# Antibody substitutions at the surface of an archaeal PemK/MazF toxin

The target was an archaeal PemK/MazF family toxin from a type II toxin-antitoxin system. The site on it combined a strand of basic and hydrophobic residues, a neighbouring acidic loop and the N-terminus.

Target sequence: MSLKQGSIVLVDFSYSNLKETKYRPALVISSSEYNEQSSDIVVLRVTSRGRDSSWELKILKNDMAEGTLDIEPSYVKVDSIYSVEKNIIRKVVARLKEEKIKEIKDQLIELFS

Starting antibody Fv: VH: QVQLQESGPGLVKPSETLSLTCTVSGFSASSYNIHWVRQAPGKGLEWLGVIKTHGSTNYNTPFTSRLTISVDTSKNQFSLKLSSVTAADTAVYYCAREDRPTLAHWGQGTLVTVSS VL: EIVLTQSPDFQSVTPKEKVTITCRASQSVNIGLHWYQQKPDQSPKLLIKHASTLESGIPSRFSGSGSGTDFTLTINSLEAEDAATYYCQQSFYYLYTFGQGTKLEIK

All structures and binding effects here were inferred by computation, not observed in an experiment. H: and L: mark the antibody's heavy and light chains, unprefixed residues are the toxin's, and numbering is sequential along each chain. Each mutant was made from, and compared with, the baseline, meaning the best design up to then.

## The acidic loop and the strand's basic residues

H:H54S/L:I31D outperformed the starting design in silico. In CDR-H2, H:His54 had rested against Asp70 and Ile71 and hydrogen-bonded to the Asp70 backbone, whereas serine only grazed Lys61 and Asp70. In CDR-L1, the packing of L:Ile31 against Arg90 became a salt bridge. That charge pair plausibly outweighed the losses, which included a hydrogen bond from L:Tyr96 to Lys91, but neither substitution was tested alone. Both entered the baseline.

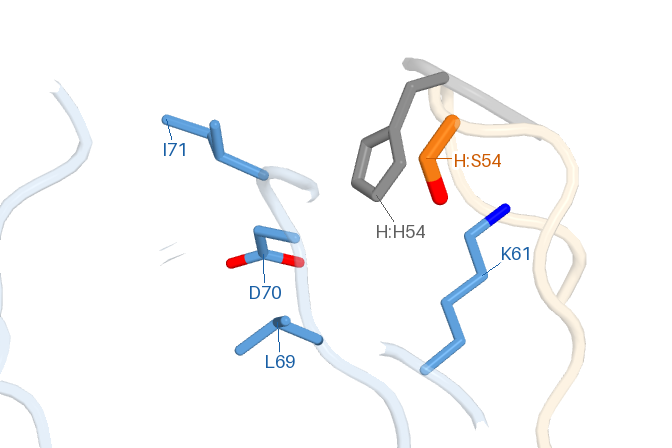
H:H54S beside Lys61, Leu69, Asp70 and Ile71, with the old side chain gray, the new one orange and target residues blue. Each close-up shows one of several predicted models, with close polar atoms joined by dashes; the description keeps to bonds found in a majority of the models.

With L:Y96R, predicted affinity fell sharply. L:Tyr96 in CDR-L3 had been in only marginal contact with Lys91, yet the mutant could not be placed reliably on the toxin. A positive charge next to that lysine may have been repulsive.

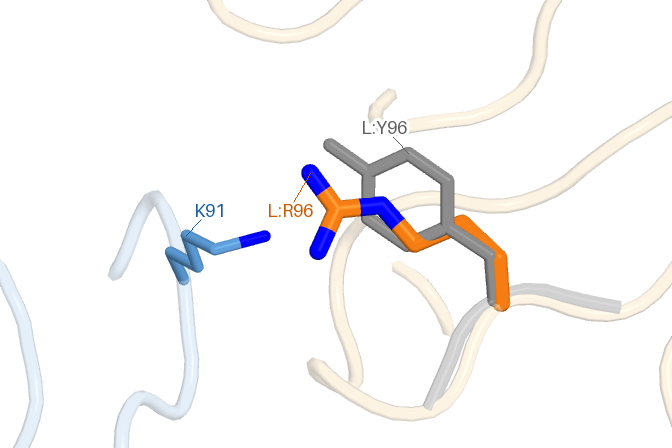
L:Y96R overlaid on the baseline pose, near Lys91.

The modelled interaction got weaker with H:S56G/H:N58G. H:Ser56 had packed against Thr68, and H:Asn58 had hydrogen-bonded to it. H:Gly56 merely brushed Lys61 and Thr68, and H:Gly58 made no lasting contact. H:Lys52 also traded a Thr68 hydrogen bond for packing. A new bond from H:Ser54 to the Leu69 backbone apparently could not offset the looser hold on the threonine.

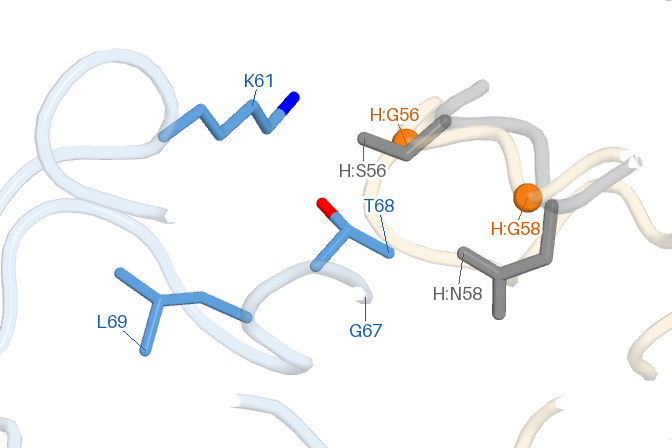
H:S56G/H:N58G facing Lys61, Gly67, Thr68 and Leu69.

## The strand's backbone and its flanks

L:F92L underperformed badly in silico. L:Phe92 in CDR-L3 had lain across Ile89, Arg90, Lys91 and Val92, with a backbone-to-backbone hydrogen bond to Val92. The leucine version gave no dependable binding geometry. Since leucine is hydrophobic too, the ring's size and flat shape probably mattered.

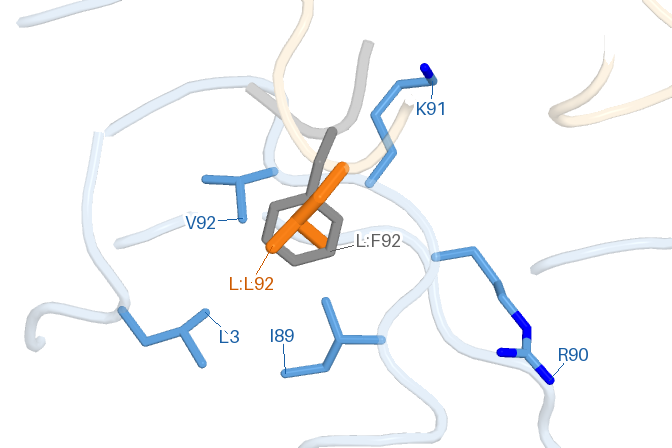
L:F92L among Leu3, Ile89, Arg90, Lys91 and Val92.

A large drop in predicted affinity followed L:N30S. In CDR-L1, L:Asn30 had hydrogen-bonded to the backbone of both Lys86 and Ile89, where a helix leads into the strand. Serine, likely too short to bridge them, only skimmed Asn87, Ile89 and Arg90. Across the interface, the bond between H:Asn58 and Thr68 disappeared as well.

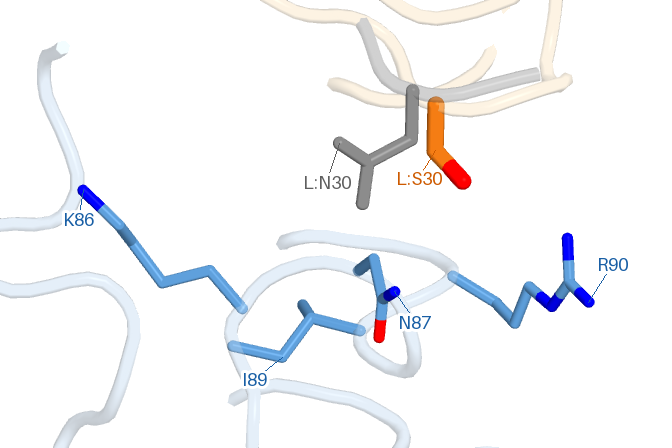
L:N30S next to Lys86, Asn87, Ile89 and Arg90.

Under L:F92W/L:Y94T, the modelled interface deteriorated severely. Besides replacing the phenyl ring on the strand, this removed L:Tyr94, which had packed against Glu66, Gly67 and Val93 and hydrogen-bonded to Glu66 and, through its backbone, to Val92. No trustworthy pose emerged. Tryptophan may have been too bulky, threonine too small, or both.

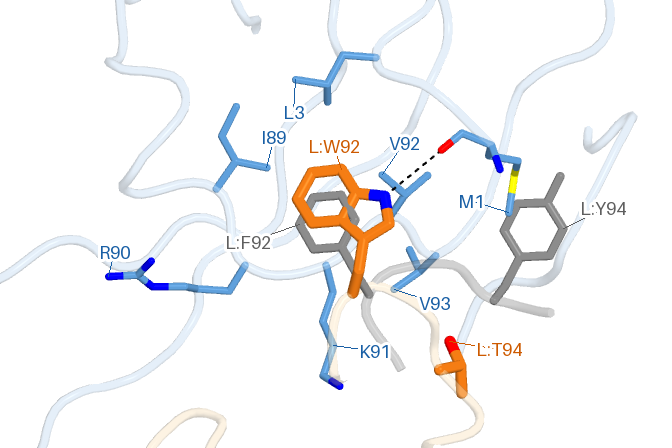
L:F92W/L:Y94T with Met1, Leu3 and the stretch from Ile89 to Val93.

H:N58Y/L:N30L made the modelled interaction much weaker. The two asparagines had supplied hydrogen bonds to separate parts of the site, Thr68 and the Lys86/Ile89 backbone, and without them the antibody's placement was uncertain. Leucine resembles asparagine in size but has no polar group, which suggested a need for the amide at L:30, although the large tyrosine could also have been responsible.

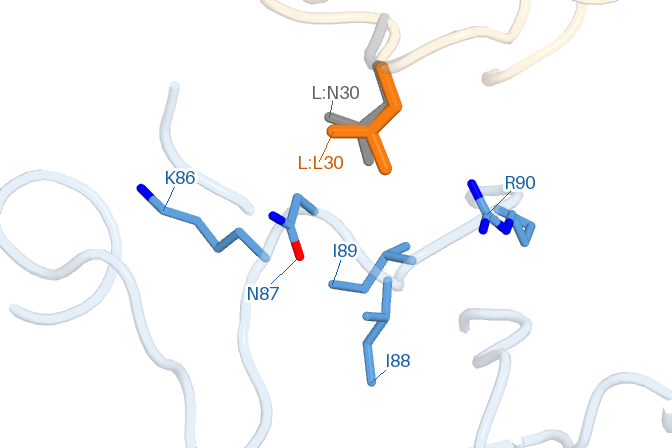
L:N30L superimposed on the baseline pose, alongside Lys86 through Arg90.

Predicted affinity also fell steeply for H:N58H/L:Y94K. The substitutions replaced a Thr68 partner and the ring lying over Glu66, Gly67 and Val93. Lysine could in principle pair with Glu66, but it offers no broad packing face. With no reliable model of the complex, the cause remained open.

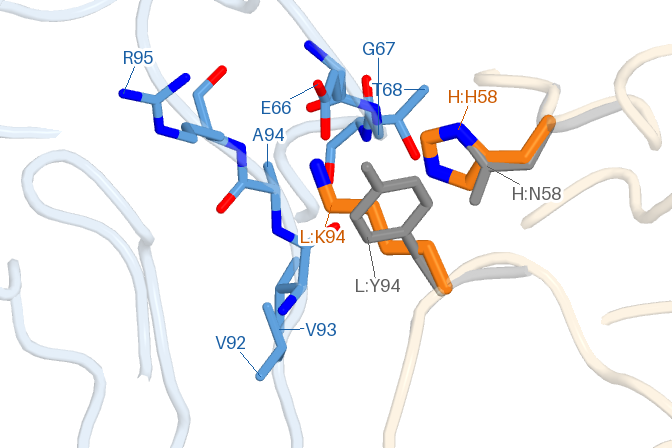
H:N58H/L:Y94K laid over the baseline pose, with Glu66 to Thr68 and Val92 to Arg95.

L:S91D raised predicted affinity and was carried into the baseline. L:Ser91 in CDR-L3 had used its backbone to hydrogen-bond to Lys91. Aspartate made only slight contact there, while L:Tyr96 regained its bond to that lysine. These contacts did not clearly explain the gain, though a negative charge near Arg90 and Lys91 was probably favorable.

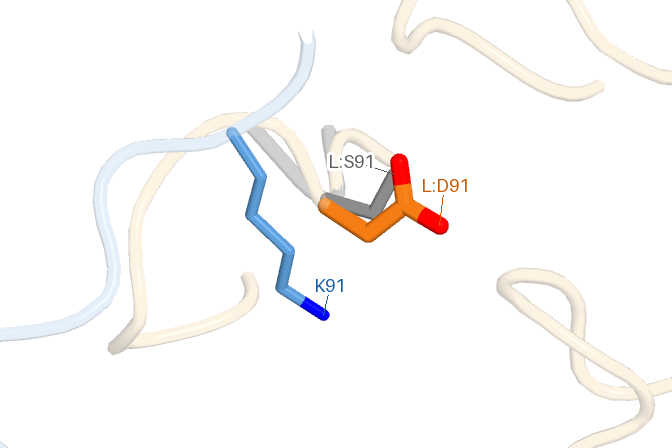
L:S91D beside the toxin's Lys91.

## Around Thr68 and Gly67

H:K52R underperformed the updated baseline in silico. H:Lys52 in CDR-H2 had hydrogen-bonded to both the side chain and backbone of Thr68 while forming a salt bridge with Asp70. Arginine kept only the salt bridge. H:Ser56 switched from packing against Thr68 to bonding with Asp70, and H:Asn58 lost its Thr68 bond, so the larger charged group seemed to disturb the surrounding network.

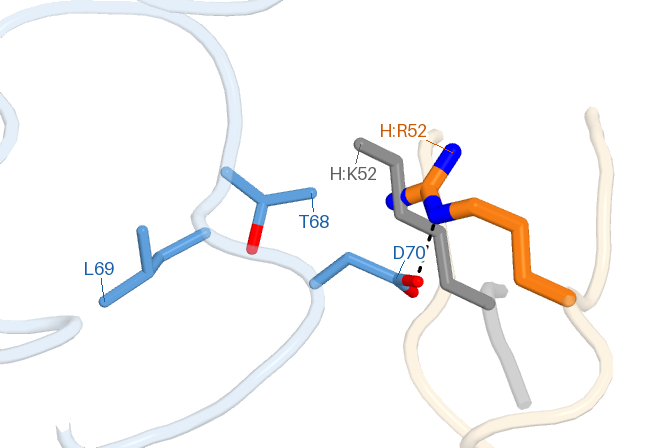
H:K52R against Thr68, Leu69 and Asp70.

The modelled interface deteriorated greatly with H:S56D/H:E98L. H:Asp56 left Thr68 for a salt bridge with Lys61, and L:Tyr94 picked up contact with Ala94, but H:Lys52 and H:Asn58 each lost a hydrogen bond to Thr68. In CDR-H3, leucine gave up the faint contact of H:Glu98 with Lys91. Either the disturbed loop contacts or the missing negative charge near Lys91 could have outweighed the new salt bridge.

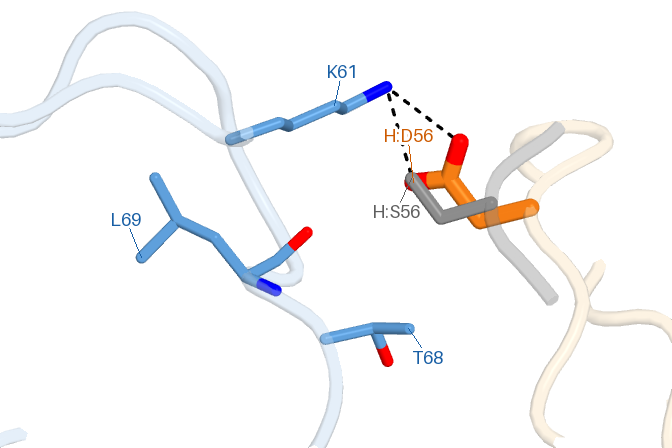
H:S56D with Lys61, Thr68 and Leu69.

H:S56N/L:Y94W left predicted affinity about the same and was not kept. H:Asn56 added hydrogen bonds to Thr68 and the Leu69 backbone, while H:Lys52 and H:Asn58 each gave one up at Thr68. L:Trp94 lacked tyrosine's bond to Glu66, but retained its packing and backbone pairing and spread onto Val92 and Ala94. Contact with Met1 passed from L:Ser28 to L:Gln27. Gains and losses appeared to cancel.

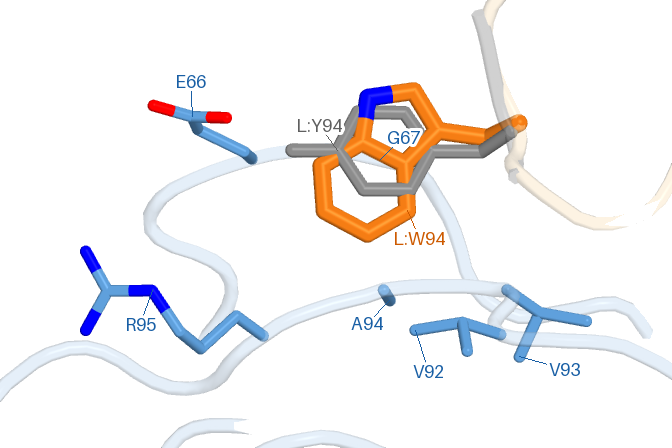
L:Y94W near Glu66, Gly67 and Val92 through Arg95.

## From the N-terminal patch to Glu72

For L:N30V/L:Y93E, the modelled interaction became far weaker. Valine's side chain could not reproduce the bonds from L:Asn30 to Lys86 and Ile89, and glutamate put a charge where L:Tyr93 had leaned on hydrophobic Val92. Both were plausible liabilities, but the pose was too uncertain to tell them apart.

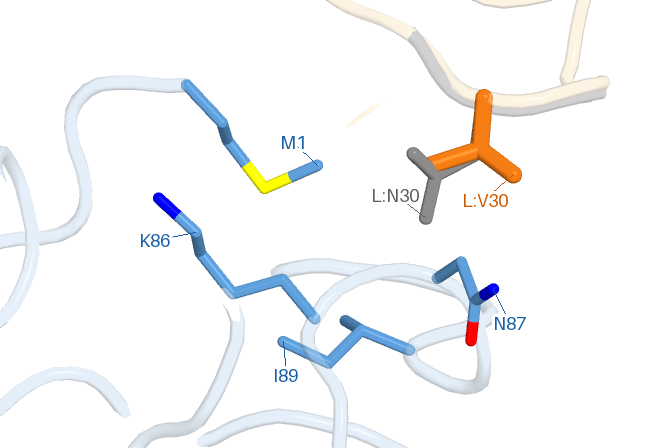
L:N30V mapped onto the baseline pose, with Met1, Lys86, Asn87 and Ile89.

H:N58R/L:F92M underperformed in silico by a wide margin. In this baseline, H:Asn58 had fitted against Gly67 and Thr68, bonding to the threonine's side chain and backbone, while L:Phe92 had covered Met1 and Ile89 through Val92. The mutant yielded no convincing complex. Long, flexible side chains may have been poor replacements for a compact amide and a rigid ring.

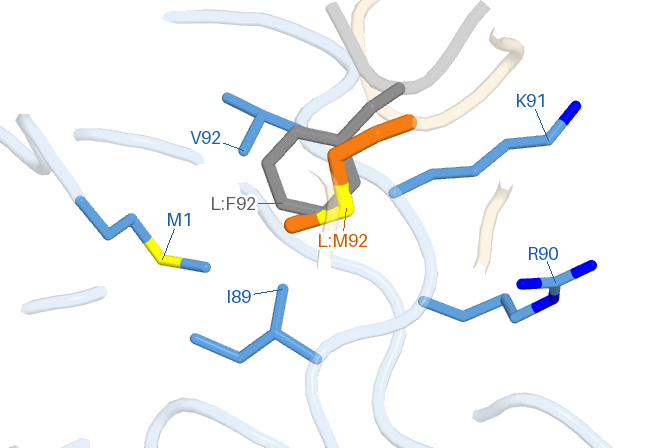
L:F92M amid Met1, Ile89, Arg90, Lys91 and Val92.

With H:S54Q/H:R100D, the modelled interface improved, and both substitutions were kept. H:Ser54 had scarcely reached Leu69 and Asp70, whereas the longer glutamine packed against Ile71 and hydrogen-bonded to the Glu72 backbone. In CDR-H3, H:Arg100 had lacked a stable partner, and aspartate just grazed Tyr23. Glutamine offered the more visible explanation, but the charge reversal may have contributed.

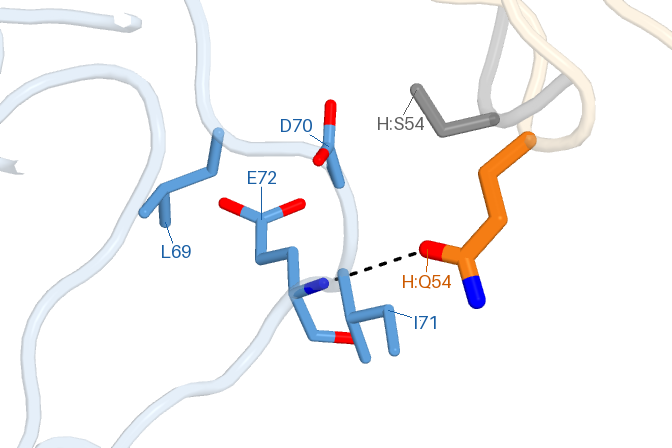
H:S54Q along Leu69, Asp70, Ile71 and Glu72.

## The whole interface

The best design carried H:H54Q/H:R100D/L:I31D/L:S91D and far outperformed the start in silico. In its confidently modelled complex, L:Asp91 rather than L:Asp31 formed the salt bridge with Arg90, L:His50 packed against that arginine, and H:Glu98 paired with Lys91.

Final Fv: VH: QVQLQESGPGLVKPSETLSLTCTVSGFSASSYNIHWVRQAPGKGLEWLGVIKTQGSTNYNTPFTSRLTISVDTSKNQFSLKLSSVTAADTAVYYCAREDDPTLAHWGQGTLVTVSS VL: EIVLTQSPDFQSVTPKEKVTITCRASQSVNDGLHWYQQKPDQSPKLLIKHASTLESGIPSRFSGSGSGTDFTLTINSLEAEDAATYYCQQDFYYLYTFGQGTKLEIK

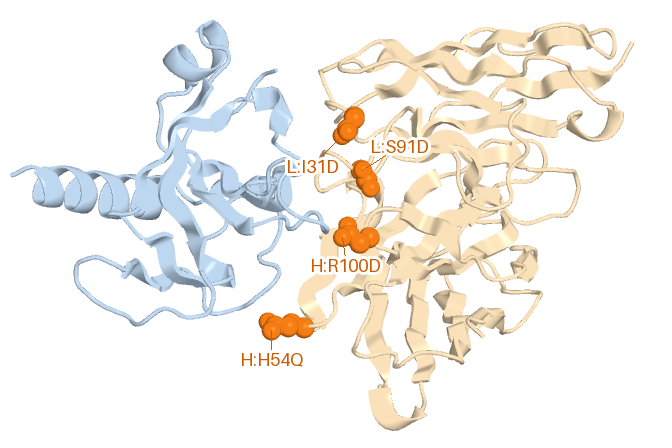
The final complex, with the toxin pale blue, the antibody pale orange and side chains that differ from the start as orange spheres.

Along the strand, the predictions favored phenylalanine at L:92 and asparagine at L:30, each supported by a single substitution. They also favored a large aromatic at L:94, tyrosine or tryptophan, although that evidence came from paired changes. Around Arg90 and Lys91 they preferred acidic side chains, most clearly at L:91. On the acidic loop, they favored lysine at H:52, with support from paired changes for serine or asparagine at H:56, asparagine at H:58 and glutamine at H:54.

The changes to avoid, by the same predictions, were arginine at L:96, removal of the L:Phe92 ring or the L:Asn30 amide, and loss of Thr68 hydrogen bonds with nothing to replace them, even when a substitution preserved a charge or added a salt bridge.